# Fitting an antibody to a LysR family regulator

The surface covered by this antibody ran from an arginine-rich loop, along a short strand bearing a glutamate, to a hydrophobic patch on a helix. It belonged to a LysR family transcriptional regulator from Burkholderiales, possibly just one domain of it.

Target sequence: MELRHLRYFVAVAEELNFRRAAERVHIDQTPLSRTIRDLEEQWGVTLFVRAPRRLELTPAGIKLLVHARSLLIRLERTRCQVPPVCKHAS

Starting antibody Fv: VH: QVQLVQSGAEVKKPGASVKLSCKASGFTFTDYVMSWVRQAPGQGLEWMGEIDPEEGETNYAQKFQGRVTITADTSTSTAYMELSSLRSEDTAVYYCARNEYIRPPGSGGITVYYLDSWGQGTLVTVSS VL: DIQMTQSPSSLSASVGDKVTITCHASQGSYNGVAWYQQKPGKAPKPLIYATDKLQSGVPSRFSGGGSGADYTLTISSLQPEDFATYYCQQRANGVFTFGQGTKVEIK

Here is the predicted structure of the unmutated complex.
């Protein structure tokens, strides 16, 4: 599992819509959906269910979202503590 | 004013089917998922399933899978629930209800789900 | 298979009493619970959503709380119109699940 896959999970969890999440992370919907399915298979857990009208987080998905956000925030703070100061590569 | 008006009481024999209606008004019918919930005499509430009226997509409680069919007619803003192979245990008041999905401030982006508007209920009696 | 268990199943109380009803989920959903009031012959009425948010028009004597798998509904000073059956509800894995109900009766 890669950090990029966790960022994709967070996007899907926050948008609750694969199309909007794909737009947000700048990839096509098909590879995004595959990445989420592969994550679920690798962990042996269901993170989303499809309900009428909207994608829905499972209890496990909600727990992962909380931890994933915390992890990604901590990684960004750590990166900002390593010189140079928080700058994007051009 | 949100209103859900249900069809009248039904009396059925075991093995028959029943189809109930729920006419919505006061909101855009295709914007909301609709649920069906039943309550046997003196018992609690039991969710049966739901439909997205715009796409016709359904989701049924496992207990009713194979016996329940929920449909919607967007031209009349009416949801329907059909229950087949009726048994005496299916004697109950059947409610339609509107699903609400919201993301409250301070929830960390977590969506909450509840049934914000209910029909008056339809009694279905199954007896020999 | 998520089950919602309410306690007590019934209670007798007097006008002015503080009433607390609990709801235990066999598996916490972490997206909160809703509470409904139902009077005989009537449809349920939402009281509380998102664990502690009052539905519009619900008196402030009603409050909700809890987290994870354990939730409460409190009526701070019971009124004559509050004698009813109360249900908790959660949504998990695409399914609405209700508690078995708590009947609040006049003493």
């Amino acid at each position: 599992m890669e950090l990029r896959h966790l960022r994709y999970f967070v996007a899907v969890a926050e948008e609750l819509n694969f199309r909007r999440a794909a737009e947000r992370v700048h990839i096509d919907q098909t590879p995004l959906s595959r990445t989420i399915r592969d994550l679920e298979e690798q962990w042996g857990v269901t993170l989303f269910v499809r309900a009428p009208r909207r994608l829905e987080l499972t209890p496990a998905g909600i727990k992962l979202l909380v931890h994933a956000r915390s992890l990604l925030i901590r990684l960004e703070r750590t990166r900002c503590q390593v010189p140079p100061v928080c700058k994007h590569a051009s | 004013q949100v209103q859900l008006v249900q069809s009248g009481a039904e009396v059925k024999k075991p093995g028959a089917s029943v189809k109930l209606s729920c006419k919505a008004s006061g909101f855009t019918f295709t914007d909301y998922v609709m649920s069906w919930v039943r309550q046997a005499p003196g018992q609690g509430l039991e969710w049966m399933g739901e439909i997205d009226p715009e796409e016709g997509e359904t989701n049924y409680a496992q207990k009713f899978q194979g016996r329940v069919t929920i449909t919607a007619d967007t031209s009349t803003s009416t949801a329907y629930m059909e229950l087949s192979s009726l048994r005496s245990e299916d004697t109950a008041v059947y409610y339609c209800a509107r699903n609400e999905y919201i993301r409250p401030p301070g929830s960390g982006g977590i969506t909450v789900y509840y049934l914000d508007s209910w029909g008056q209920g339809t009694l279905v009696t199954v007896s020999s | 298979d998520i089950q919602m268990t309410q306690s007590p199943s019934s209670l007798s109380a007097s006008v002015g009493d503080k009433v607390t009803i609990t709801c235990h989920a066999s598996q916490g959903s972490y997206n909160g619970v809703a509470w409904y009031q139902q009077k005989p012959g009537k449809a349920p009425k939402p009281l509380i959503y998102a664990t502690d948010k009052l539905q519009s028009g619900v008196p402030s004597r009603f409050s909700g709380g809890g987290s994870g798998a354990d939730y409460t509904l409190t009526i701070s000073s019971l009124q004559p119109e509050d004698f009813a059956t109360y249900y908790c509800q959660q949504r998990a894995n695409g399914v609405f699940t209700f508690g078995q109900g708590t009947k609040v009766e006049i003493k």

All structures and binding changes here were computed by a model, not measured. Antibody residues carry a VH or VL label, and unlabelled residues are the target's. Numbering is sequential along each chain rather than by an antibody scheme. Each variant was built on and compared with the baseline, the best design up to that point.

## 1. VL S29F

VL S29, in CDR-L1, only grazed P59 and I62. Changing it to phenylalanine left predicted binding about the same. The ring rested on P59, apparently adding little, and the mutation was not kept.

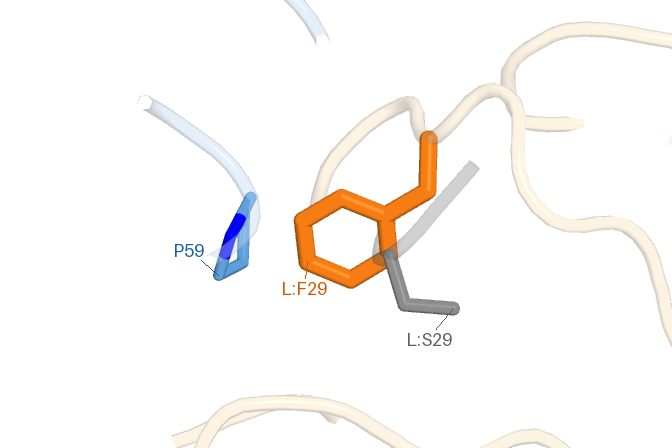
VL S29F beside P59, with the old side chain in gray, the new one in orange and the target in blue. Here and below, any dashes link polar atoms that lie close in one sampled model; only those that persist from model to model count as bonds in the text.

## 2. VL Y30L

Leucine replaced a tyrosine that lay against I62 and K63 on the helix. This variant was predicted to bind more tightly and became the baseline. The leucine touched I62 and V66, while VL Q27 and VL S29 settled against P59. A smaller, aliphatic side chain probably fitted the hydrophobic patch better and let the loop sit closer.

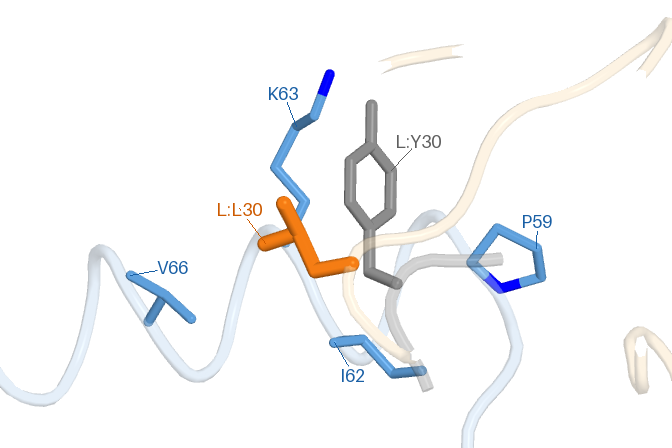
VL Y30L with P59, I62, K63 and V66.

## 3. VL A92Q

VL A92, in CDR-L3, sat against P59. Glutamine here was predicted to diminish binding sharply, and no reliable bound structure emerged. A space suited to a methyl group may have had no room for a long, polar side chain.

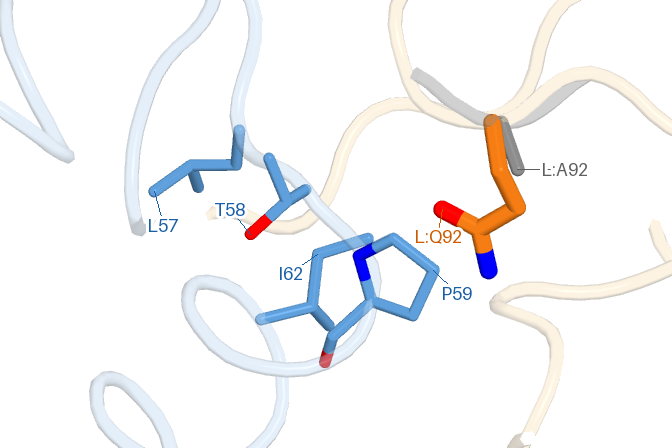
VL A92Q laid onto the baseline pose, with L57, T58, P59 and I62.

## 4. VH Y32H, VH R103P and VH Y113W

VH Y32 brushed R53, VH R103 hydrogen-bonded to the E14 backbone and touched L16, and VH Y113 leaned on E56. The calculation strongly disfavored the triple mutation and could not place the antibody with confidence. Proline may have distorted CDR-H3, or tryptophan crowded E56, but the effects could not be separated.

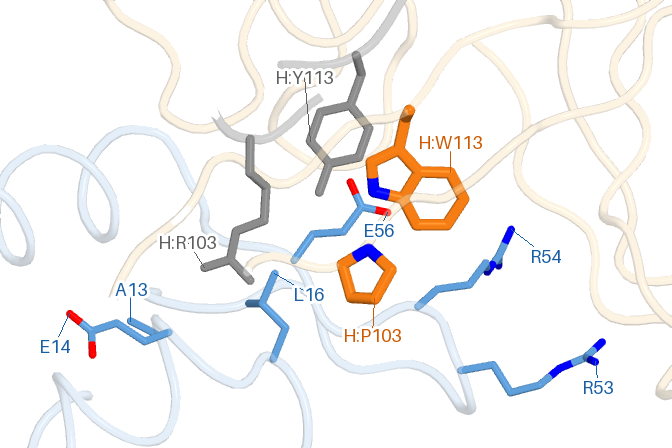
VH Y113W and VH R103P near E14, L16, R54 and E56.

## 5. VL S29E and VL N93D

VL S29 rested on P59, while VL N93 skimmed V49, E56, T58 and P59. With both made acidic, the antibody was predicted to bind much more weakly, and its position was uncertain. Desolvating carboxylates beside a proline could be costly, as could bringing one near E56.

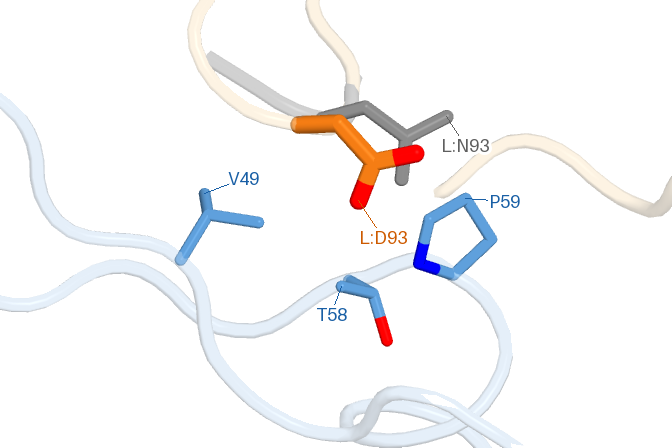
VL N93D laid onto the baseline pose, with V49, T58 and P59.

## 6. VH Y101M, VL L30Y and VL N31Y

VH Y101 lay along R54, VL L30 covered I62 and V66, and VL N31 also met I62. Together, the mutations were predicted to diminish binding greatly, leaving no dependable complex to inspect. Undoing the helpful leucine likely contributed, though the other mutations may also have hurt.

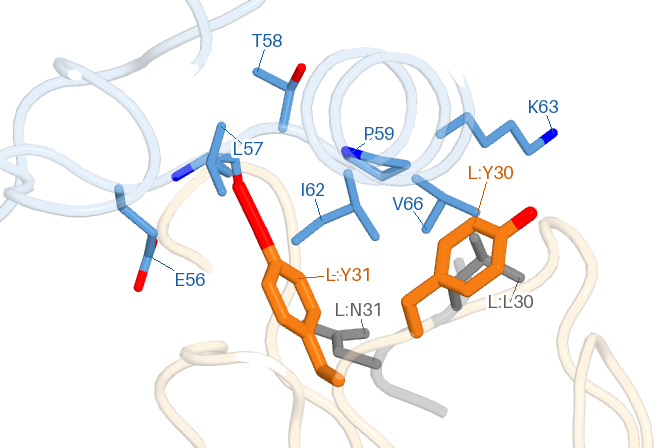
VL L30Y and VL N31Y near P59, I62, K63 and V66.

## 7. VH D31T, VH I110F and VH Y113H

In the baseline, VH D31 formed a salt bridge with R53, VH I110 touched I62, and VH Y113 touched E56. The variant was predicted to bind more weakly. Both new rings kept the old partners, but threonine hardly reached R53. Although VH R103 gained a hydrogen bond to the E15 backbone, CDR-L1 lost contacts with P59, I62 and V66. Those losses and the missing salt bridge plausibly outweighed the gain.

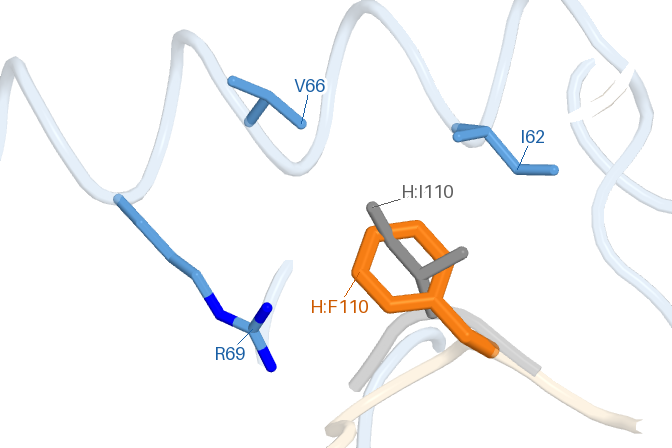
VH I110F with I62, V66 and R69.

## 8. VH Y32E and VH Y113F

VH Y32 made only glancing contact with R53, whereas VH Y113 pressed against E56. The calculation was indifferent to this pair, so the baseline stayed. The glutamate found no steady partner, and phenylalanine contacted R54 and E56, suggesting that the hydroxyl of VH Y113 was dispensable.

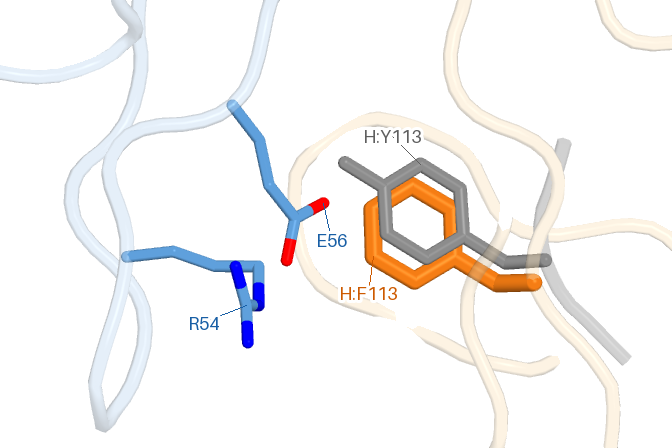
VH Y113F with R54 and E56.

## 9. VH Y101E and VL N93Y

VH Y101 lay against R54, and VL N93 sat loosely by V49, E56, T58 and P59. The two mutations were predicted to boost binding, and both were carried forward. Glutamate made a salt bridge with R54, while the new tyrosine packed against T58 and P59. Charge pairing and fuller surface coverage were both plausible causes, as neither mutation was tried alone.

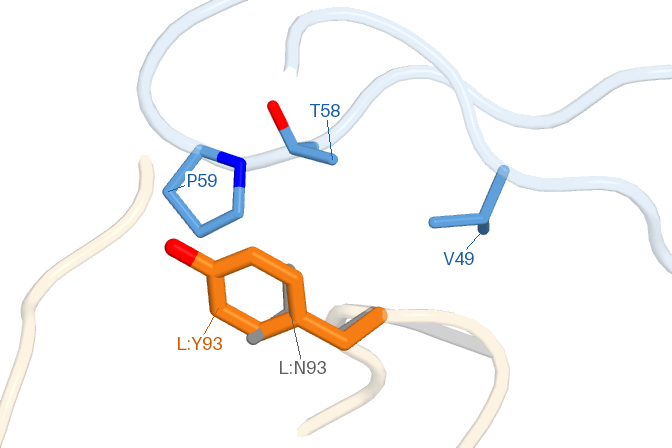
VL N93Y with V49, T58 and P59.

## 10. VL S29F and VL G94L

VL S29 contacted P59, and VL G94 just reached V49 and E56. This combination was strongly disfavored by the calculation. Phenylalanine spread over P59, I62 and K63, and leucine met V49 and E56. Across the interface, VH E55 picked up R53, but VH T30 and VH V33 lost their contacts with it, and VH E50 came off P52. Since VL S29F had been neutral on an earlier baseline, suspicion fell on replacing the glycine.

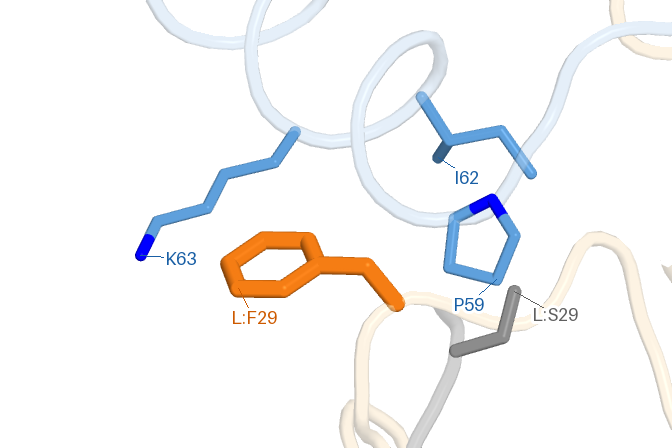
VL S29F with P59, I62 and K63.

## 11. VH Y113S, VL L30P and VL G94N

VH Y113 covered E56, VL L30 lay on I62 and V66, and VL G94 grazed V49 and E56. Much weaker binding was predicted for this variant, with no trustworthy pose. Losing a ring, constraining CDR-L1 with proline or giving up glycine's flexibility could each have been responsible.

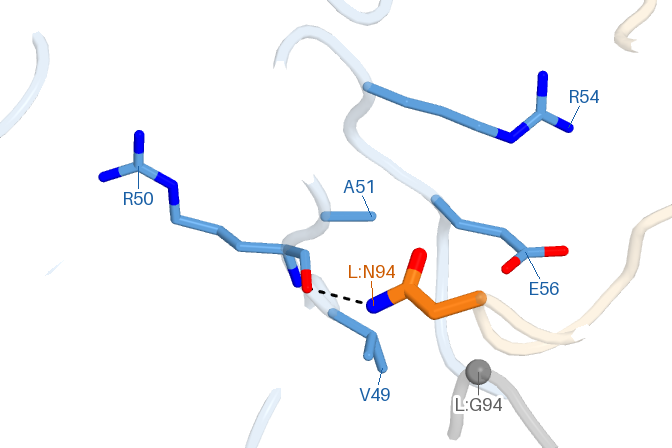
VL G94N near V49, R50, A51, R54 and E56.

## 12. VH D52N, VH G108P and VH T111V

VH D52 touched P52 and formed a salt bridge with R53, the VH G108 backbone hydrogen-bonded to R69, and VH T111 brushed L16. The calculation favored the variant, and all three mutations entered the baseline.

Asparagine stayed against P52 and traded the salt bridge for a hydrogen bond to that residue's backbone. Proline kept the R69 bond and added packing against E14 and R69, while valine remained marginal. These gains, perhaps with a stiffer CDR-H3, apparently offset some costs: VH T30 and VH R103 lost their hydrogen bonds, and the latter ended up near the similarly charged R54.

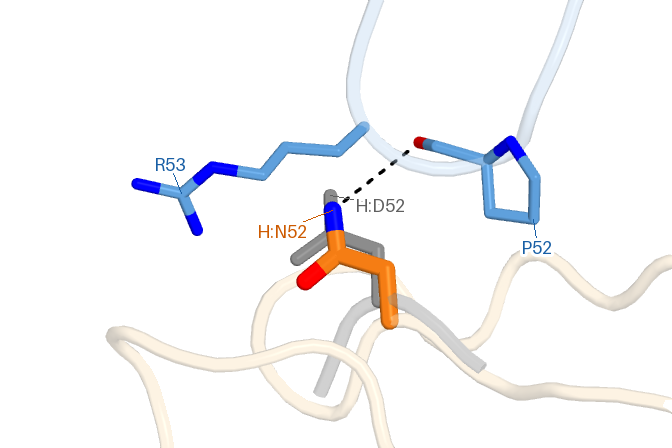
VH D52N with P52 and R53.

## 13. VH E50F and VL G94S

VH E50 sat against P52, while VL G94 lightly touched V49 and E56. Mutating both was predicted to diminish binding severely. Phenylalanine still met P52 and serine skimmed R50 through P52, but the antibody shifted. VH N52 and VH E57 lost hold of P52, and new contacts, including a salt bridge from VH E54 to R53, seemingly could not compensate.

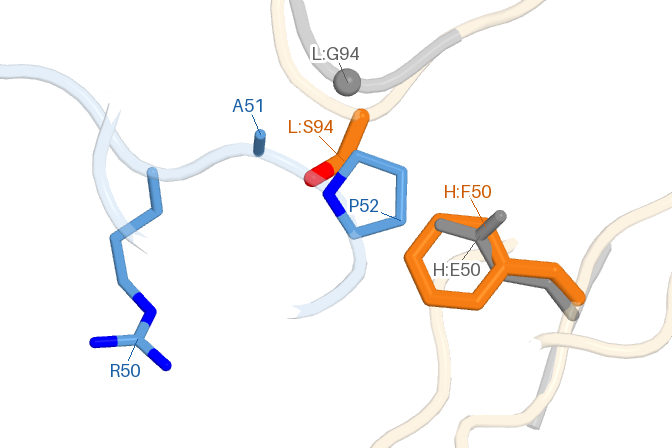
VH E50F and VL G94S with R50, A51 and P52, the old antibody laid onto the new pose.

## 14. VH T30S

By now VH T30 had no stable contact with the target. Serine made essentially no difference to predicted binding and was not adopted. It found no partner either, which likely explained the tolerance.

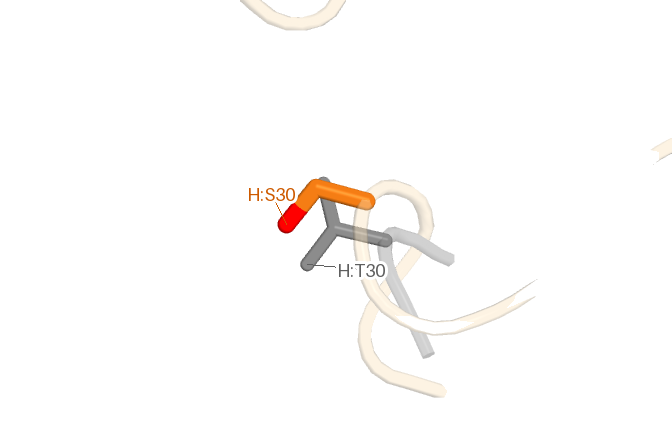
VH T30S, with no target residue close enough to draw.

## 15. VH N52D, VH E101F and VL S29I

VH N52 hydrogen-bonded to the P52 backbone, VH E101 now paired with both R53 and R54, and VL S29 touched P59. The variant was predicted to bind far more weakly and could not be positioned reliably. Phenylalanine cannot form salt bridges, making it a reasonable suspect, though it was not tested alone.

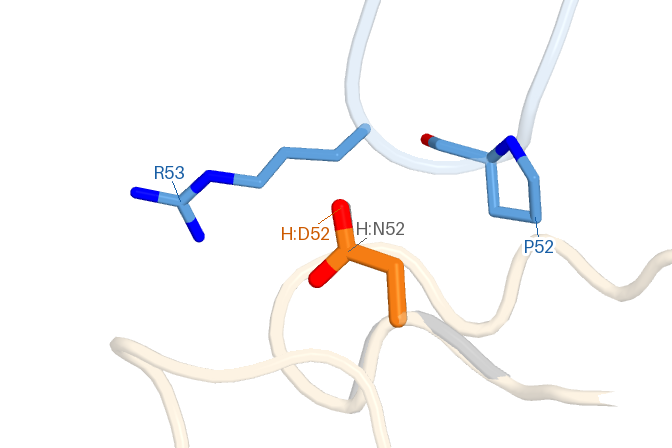
VH N52D laid onto the baseline pose, with P52 and R53.

## 16. VL G28Q and VL R91W

VL G28 scarcely reached P59, whereas VL R91 formed a salt bridge with E56. The calculation heavily disfavored this pair. Glutamine made no lasting contact, and tryptophan lay against R54 and E56 in a shifted pose. VH E50 and VH E54 found new salt bridges, but VH E101 lost its bridge to R54 and VH N52 its hydrogen bond. Removing the charged partner of E56 probably unsettled the arrangement.

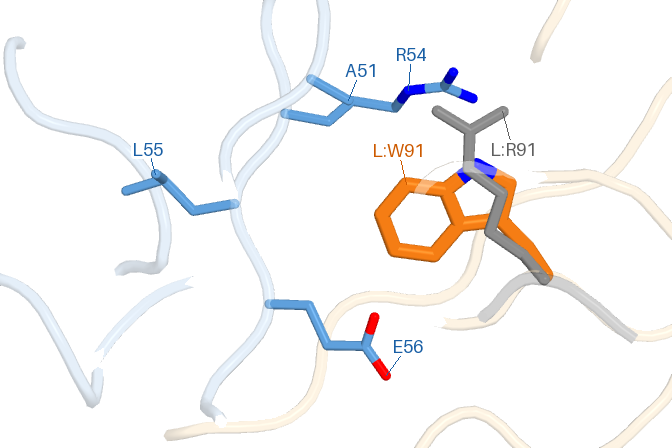
VL R91W with A51, R54, L55 and E56, the old antibody laid onto the new pose.

## 17. VH R103W and VL Y93Q

VH R103 sat near the positive charge of R54, and VL Y93 covered T58 and P59. These mutations were predicted to diminish binding by a large margin. Tryptophan contacted L16 and R54, but glutamine held only T58, the pose moved, and CDR-L1 lost contacts with P59 and I62. Any relief from charge repulsion was apparently outweighed by poorer packing on the helix.

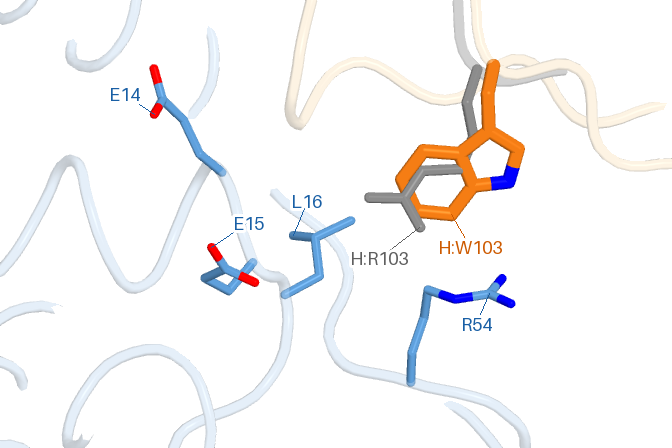
VH R103W with E14, E15, L16 and R54.

## The final design

Variant 12 was the best overall and was predicted to bind far more tightly than the start, with a confidently modelled interface. It carried VH D52N, VH Y101E, VH G108P, VH T111V, VL Y30L and VL N93Y.

Final sequence: VH: QVQLVQSGAEVKKPGASVKLSCKASGFTFTDYVMSWVRQAPGQGLEWMGEINPEEGETNYAQKFQGRVTITADTSTSTAYMELSSLRSEDTAVYYCARNEEIRPPGSPGIVVYYLDSWGQGTLVTVSS VL: DIQMTQSPSSLSASVGDKVTITCHASQGSLNGVAWYQQKPGKAPKPLIYATDKLQSGVPSRFSGGGSGADYTLTISSLQPEDFATYYCQQRAYGVFTFGQGTKVEIK

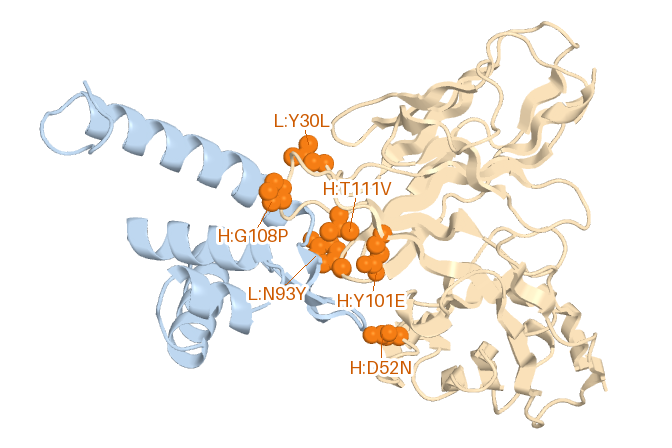
The final complex, with the target in pale blue, the antibody in pale orange and the mutated side chains as orange spheres.

## What this target wants

On the helix, the predictions favored well-fitted nonpolar contacts: VL L30 and VH I110 against I62, with the small VL A92 and aromatic VL Y93 against P59. Only the leucine's benefit was shown by a single mutation.

Along the loop and strand, they favored complementary charges, with VH E101 facing R53 and R54 and VL R91 facing E56. Tyrosine or phenylalanine served at VH 113, also beside E56. The preferred design added a neutral hydrogen-bonding amide at VH 52 for the P52 backbone, and proline at VH 108 against E14 and R69.

The predictions argued against glutamine at VL 92. They also disfavored combinations that put acids around P59, swapped VH E101 or VL R91 for aromatics, or replaced VL G94, although none of those changes was tested alone. A larger side chain often made new local contacts in a variant that lost others elsewhere, so each mutation is best judged across the whole interface.